The target is a DUF2007 domain-containing protein from Flammeovirgaceae: MSNWVKIFASDQIYKAEIVKSVLEERGIVAVILDKRDSSYNDFGLREVMVDESRKEEAETIIKQDVELK

The starting antibody Fv, numbered sequentially along each chain, is: VH: QVQLVQSGAEVKKPGASVKVSCKASGYTFRYQVITWVRQAPGQGLEWMGWIILINGFTNYAQRLQGRVTMTTDTSTSTAYMELRSLRSDDTAVYYCARIAFSIYDDKYGGFDPWGQGTLVTVSS VL: DIQMTQSPSSLSASVGDRVTITCRASQSIIENLNWYQQKPGKAPKLLISAASTLQSGVPSRFSGSGSGTDFTLTISSLQPDDFATYYCQQGYRGVYTFGQGTKLEIK

All structures and effects described here come from comparing computed models of the complex, not from measurement.

## Step 1: heavy R30F + Y104K

In the starting design, the first reference, heavy R30 forms a salt bridge with target E25, and heavy Y104 rests against target F8 and I62. Replacing both is predicted to destabilize the complex. Heavy F30 finds no steady partner, heavy K104 only grazes target K63 and E67, and heavy D106 loses its salt bridge to target K15. Lost ring packing may contribute, but the two effects cannot be separated.

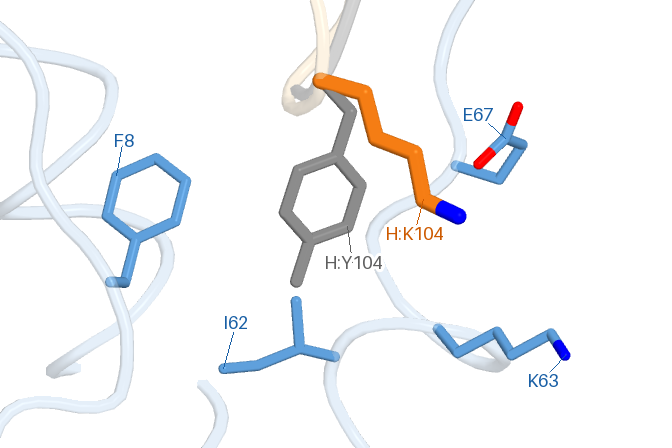
Heavy Y104K, with the old side chain in gray, the new one in orange, and target F8, I62, K63 and E67 in blue. Dashes in these pictures mark polar contacts in a single prediction; the text goes by what most predictions agree on, which may be fewer bonds.

## Step 2: light Y92L

Light Y92 only brushes target D11 and Q12. With leucine the ranking is essentially unchanged, and the reference stays. The new side chain is equally peripheral, suggesting that the ring adds little here.

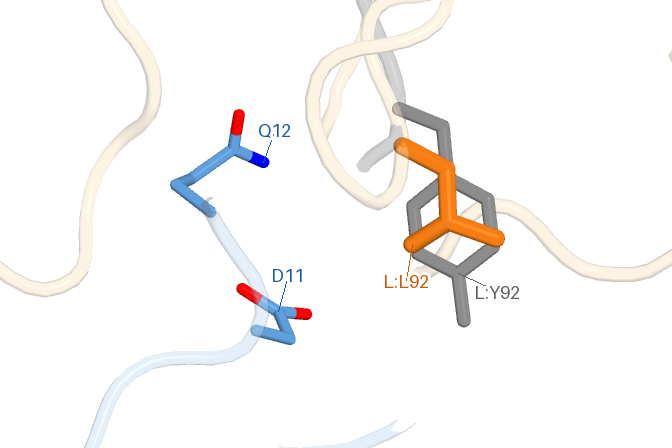
Light Y92L beside target D11 and Q12.

## Step 3: heavy I54Y + N55T

Heavy I54 lies at the fringe of target S21 and E25, while heavy N55 hydrogen-bonds to that serine. The calculation is indifferent to the pair, which is not kept. Heavy Y54 and Y31 gain hydrogen bonds to target E25, while heavy T55 loses the one to target S21. Such bonds compete with water and may yield little net gain.

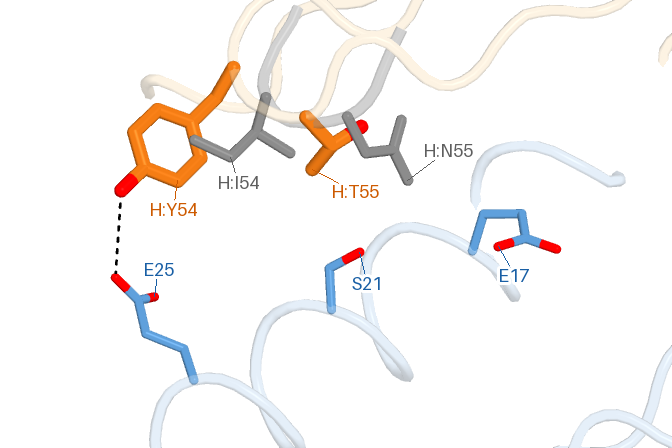
Heavy I54Y + N55T near target E17, S21 and E25.

## Step 4: heavy V33Y + light Y96L

Heavy V33 packs against target Y14, and light Y96 lightly contacts target Q12 and Y14. This variant ranks far lower. No reliable binding arrangement emerges, so its contacts cannot be read. Plausibly, the bulky heavy Y33 crowds target Y14 while light L96 removes nearby support.

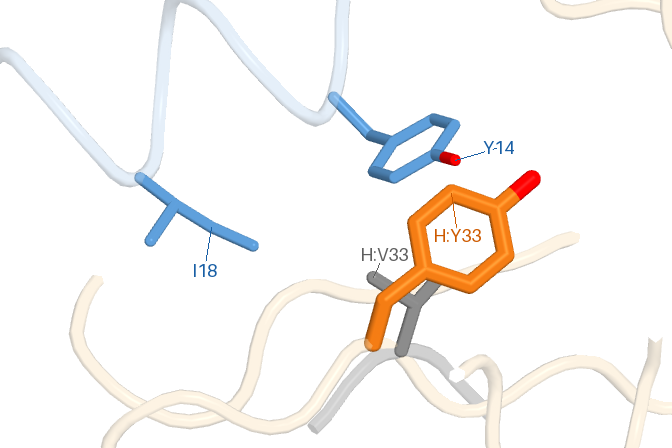
Heavy V33Y with target Y14 and I18.

## Step 5: heavy N55T

Heavy N55, the hydrogen-bond partner of target S21, is now replaced alone. The variant ranks level with the reference and is set aside. Threonine keeps only a glancing contact with the serine, so the bond appears dispensable.

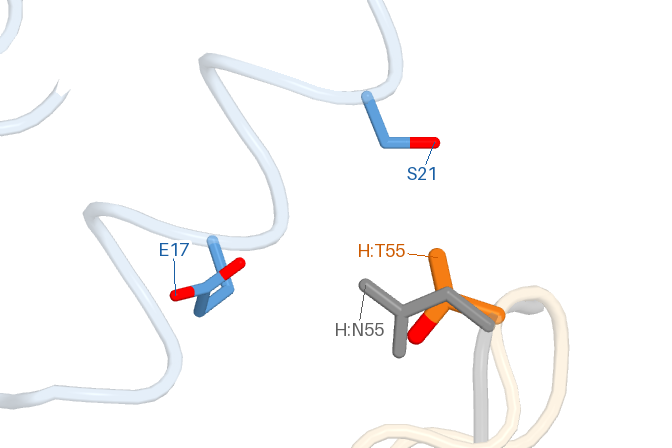
Heavy N55T next to target E17 and S21.

## Step 6: light Y92L + R93N + G94S

Light Y92 skirts target D11 and Q12. Light R93 lies against target D11 and hydrogen-bonds to the backbone of target F43, and the backbone of light G94 bonds to target Q12. The triple replacement is favored by the calculation and becomes the reference.

Light S94 hydrogen-bonds to the backbone of target I13 and packs against target I13 and Y14. Light N93 makes only marginal contacts, and light L92 no steady ones. A small hydroxyl side chain fitting against the helix is a likely source of the gain, though this step does not isolate it.

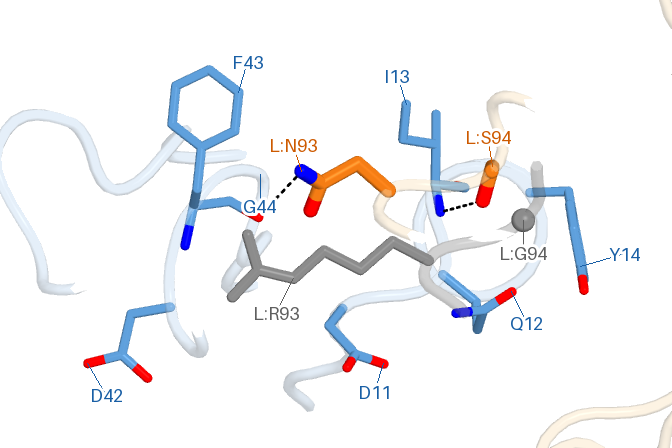
Light R93N + G94S among target D11, Q12, I13, Y14, F43 and G44.

## Step 7: heavy F101I + D105Q

The ring of heavy F101 spans target Y14, K15 and I18, and heavy D105 makes a backbone hydrogen bond to target K15. The pair ranks lower. Heavy Q105 retains the backbone bond, but heavy I101 trades target K15 and I18 for L68, and heavy Y104 leaves target F8. A smaller, branched side chain probably covers this helix face less well than a ring.

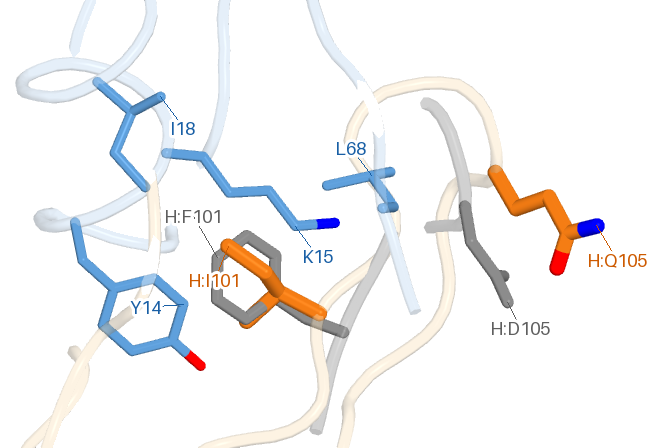
Heavy F101I + D105Q with target Y14, K15, I18 and L68.

## Step 8: light N32R

Light N32 scarcely reaches target Q12. Arginine here is predicted to stabilize the complex and is carried forward. It forms a salt bridge with target D11. As the only replacement, it accounts for the gain, probably because its length brings a positive charge to a carboxylate that asparagine does not reach.

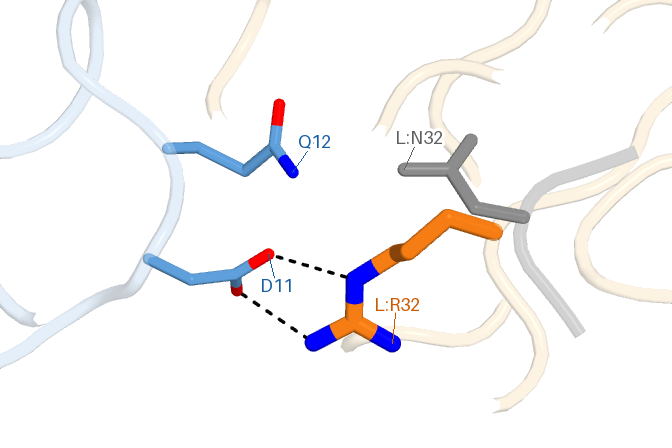
Light N32R beside target D11 and Q12.

## Step 9: heavy R30E

This replacement reverses the charge of heavy R30, the salt-bridge partner of target E25. Predicted stability stays about the same, and arginine is retained. Although heavy E30 puts two negative charges close together, water may screen them. The tolerance suggests that losing this bridge does not by itself explain step 1.

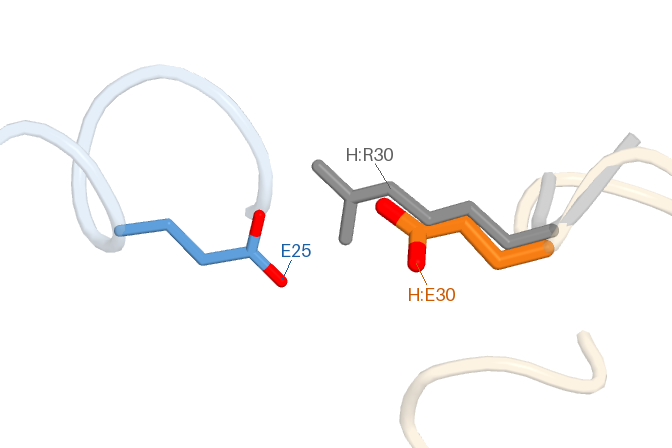
Heavy R30E opposite target E25.

## Step 10: light Y96S

Light Y96 makes only faint contact with target Q12 and Y14. The calculation disfavors serine, which has no lasting contact with the target. So small a change in contacts does not explain the result. The ring may instead support neighboring binder loops, which would also fit step 4.

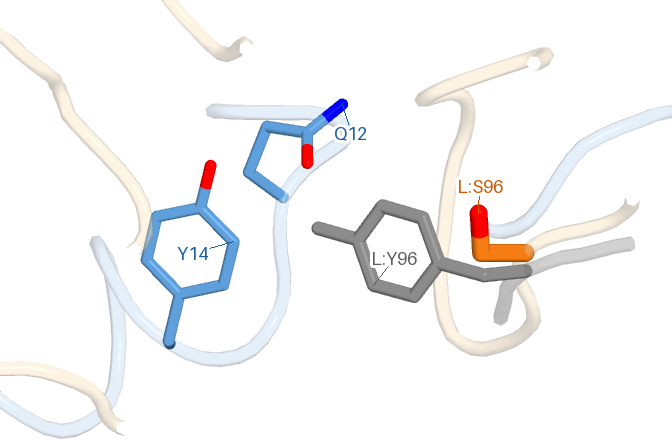
Light Y96S near target Q12 and Y14.

## Step 11: heavy F29E + F101Q + D105E

In the reference, heavy F29 leans on target K69, heavy F101 covers target Y14, K15 and I18, and heavy D105 just reaches target K15. Together the replacements are predicted to destabilize the complex. Heavy E29 largely releases target K69 and heavy Q101 packs only against target Y14, although heavy E105 gains a backbone bond to target K15. As in step 7, losing the ring at heavy 101 is a plausible but unisolated cause.

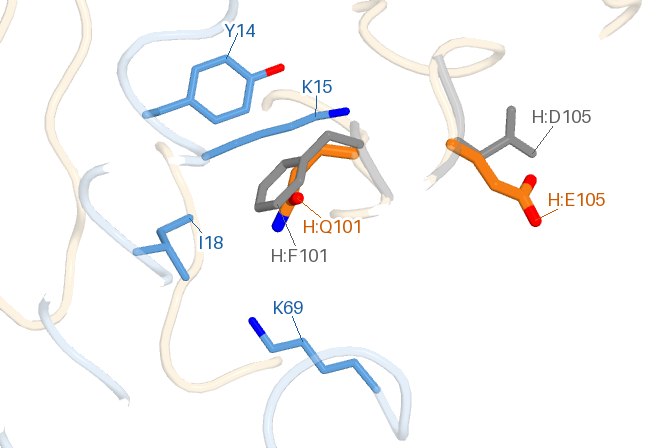
Heavy F101Q + D105E with target Y14, K15, I18 and K69.

## Step 12: heavy F57V + Y104H

Heavy F57 contacts target I13 and E17, and heavy Y104 contacts target F8 and I62. Neither favored nor disfavored, the pair is not adopted. Heavy V57 keeps only target E17, and heavy H104 only target I62. Hydrogen bonds gained by heavy Y31, N55 and D105 may compensate, or the lost packing may matter little.

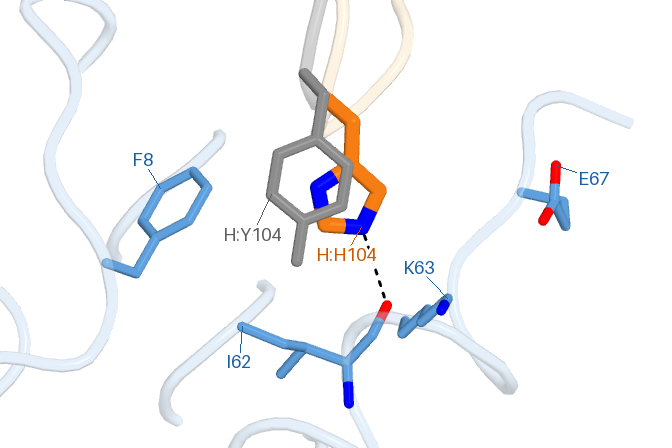
Heavy Y104H near target F8, I62, K63 and E67.

## Step 13: heavy I103M

Heavy I103 sits among target F8, K15 and V66. Methionine leaves the ranking much as it is, so isoleucine stays. The longer chain adds target I18 to these contacts, while heavy I52 loses touch with target E17. This largely nonpolar patch seems to accept either hydrophobic shape.

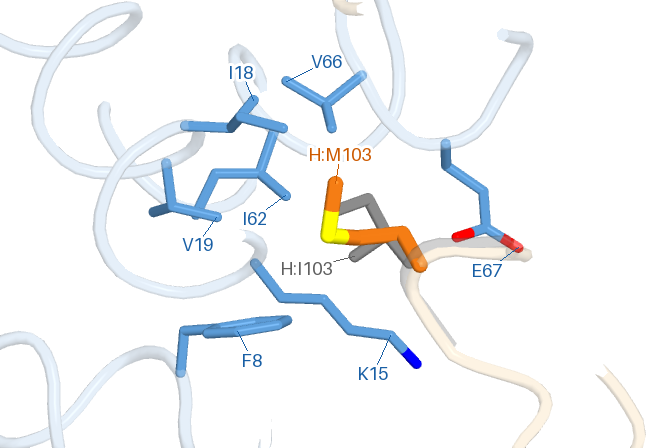
Heavy I103M among target F8, K15, I18 and V66.

## Step 14: light S94R

Light S94 now hydrogen-bonds to target Q12 and the backbone of target I13, and nestles against target I13 and Y14. The arginine variant ranks lower. It still touches target I13 but loses both bonds and approaches target R36 and R46. Charge repulsion and the lost close fit probably both contribute.

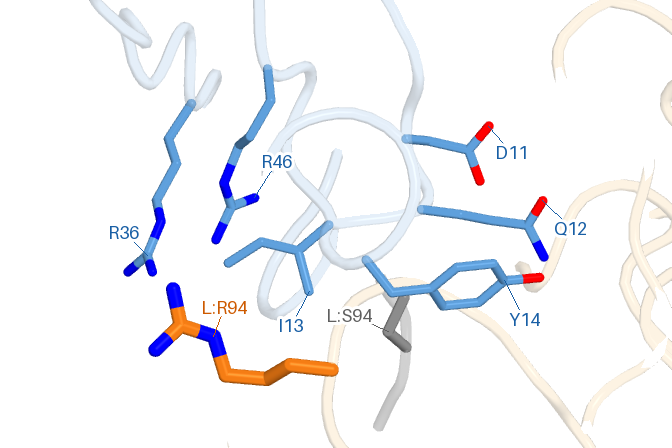
Light S94R with target Q12, I13, Y14, R36 and R46.

## Step 15: heavy F101W + S102V

Heavy F101 lies across target Y14, K15 and I18, and heavy S102 bonds through its backbone to target K15. The pair is predicted to stabilize the complex and becomes the reference. Heavy W101 keeps those partners and extends to target V66, while heavy V102 preserves the backbone bond. Broader aromatic coverage would fit steps 7 and 11, although valine may share the credit.

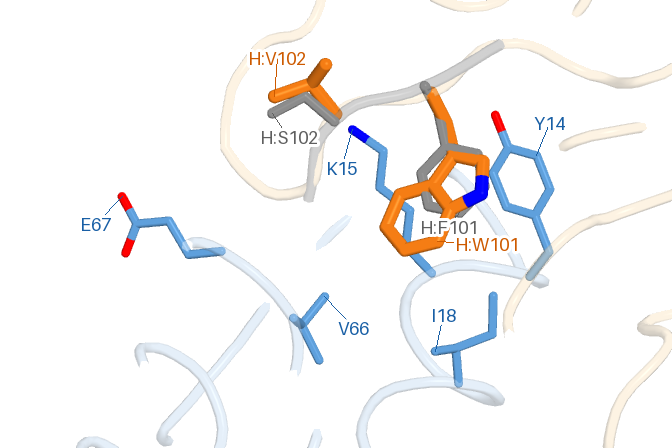
Heavy F101W + S102V with target Y14, K15, I18 and V66.

## The final design and what the target wants

The best design combines heavy F101W + S102V with light N32R + Y92L + R93N + G94S. It ranks far higher than the start, with a confidently predicted interface. Its sequence is: VH: QVQLVQSGAEVKKPGASVKVSCKASGYTFRYQVITWVRQAPGQGLEWMGWIILINGFTNYAQRLQGRVTMTTDTSTSTAYMELRSLRSDDTAVYYCARIAWVIYDDKYGGFDPWGQGTLVTVSS VL: DIQMTQSPSSLSASVGDRVTITCRASQSIIERLNWYQQKPGKAPKLLISAASTLQSGVPSRFSGSGSGTDFTLTISSLQPDDFATYYCQQGLNSVYTFGQGTKLEIK

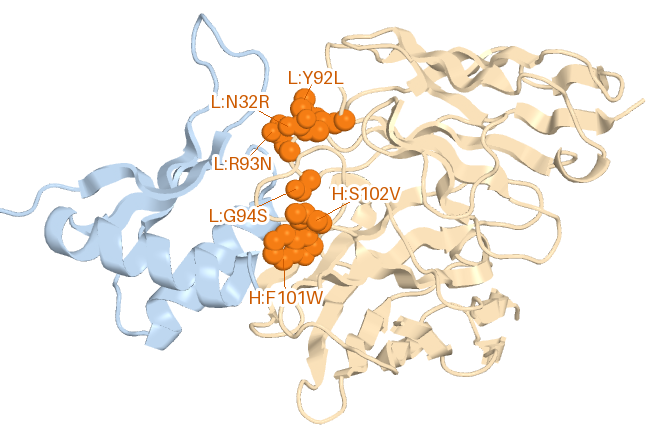
The final complex, with the target in pale blue, the binder in pale orange and side chains that differ from the start as orange spheres.

The predictions favor a hydrophobic cradle for the target helix bearing I13, Y14 and I18, built from heavy Y31, V33, W50, I52, I99 and a large aromatic at heavy 101. Beside it, isoleucine or methionine at heavy 103 covers target F8 and V66. Target K15 is held by heavy D106 and the backbone of heavy 102 and 103.

On the light chain, the calculation prefers arginine at 32, facing target D11, a small hydrogen-bonding residue at 94, and tyrosine at 96 despite its sparse contacts. Polar contacts with target S21 and E25 appear to count for little.

The predictions argue against arginine at light 94 and serine at light 96. From combined replacements only, they also caution against bulk at heavy 33, nonaromatic residues at heavy 101 and lysine at heavy 104.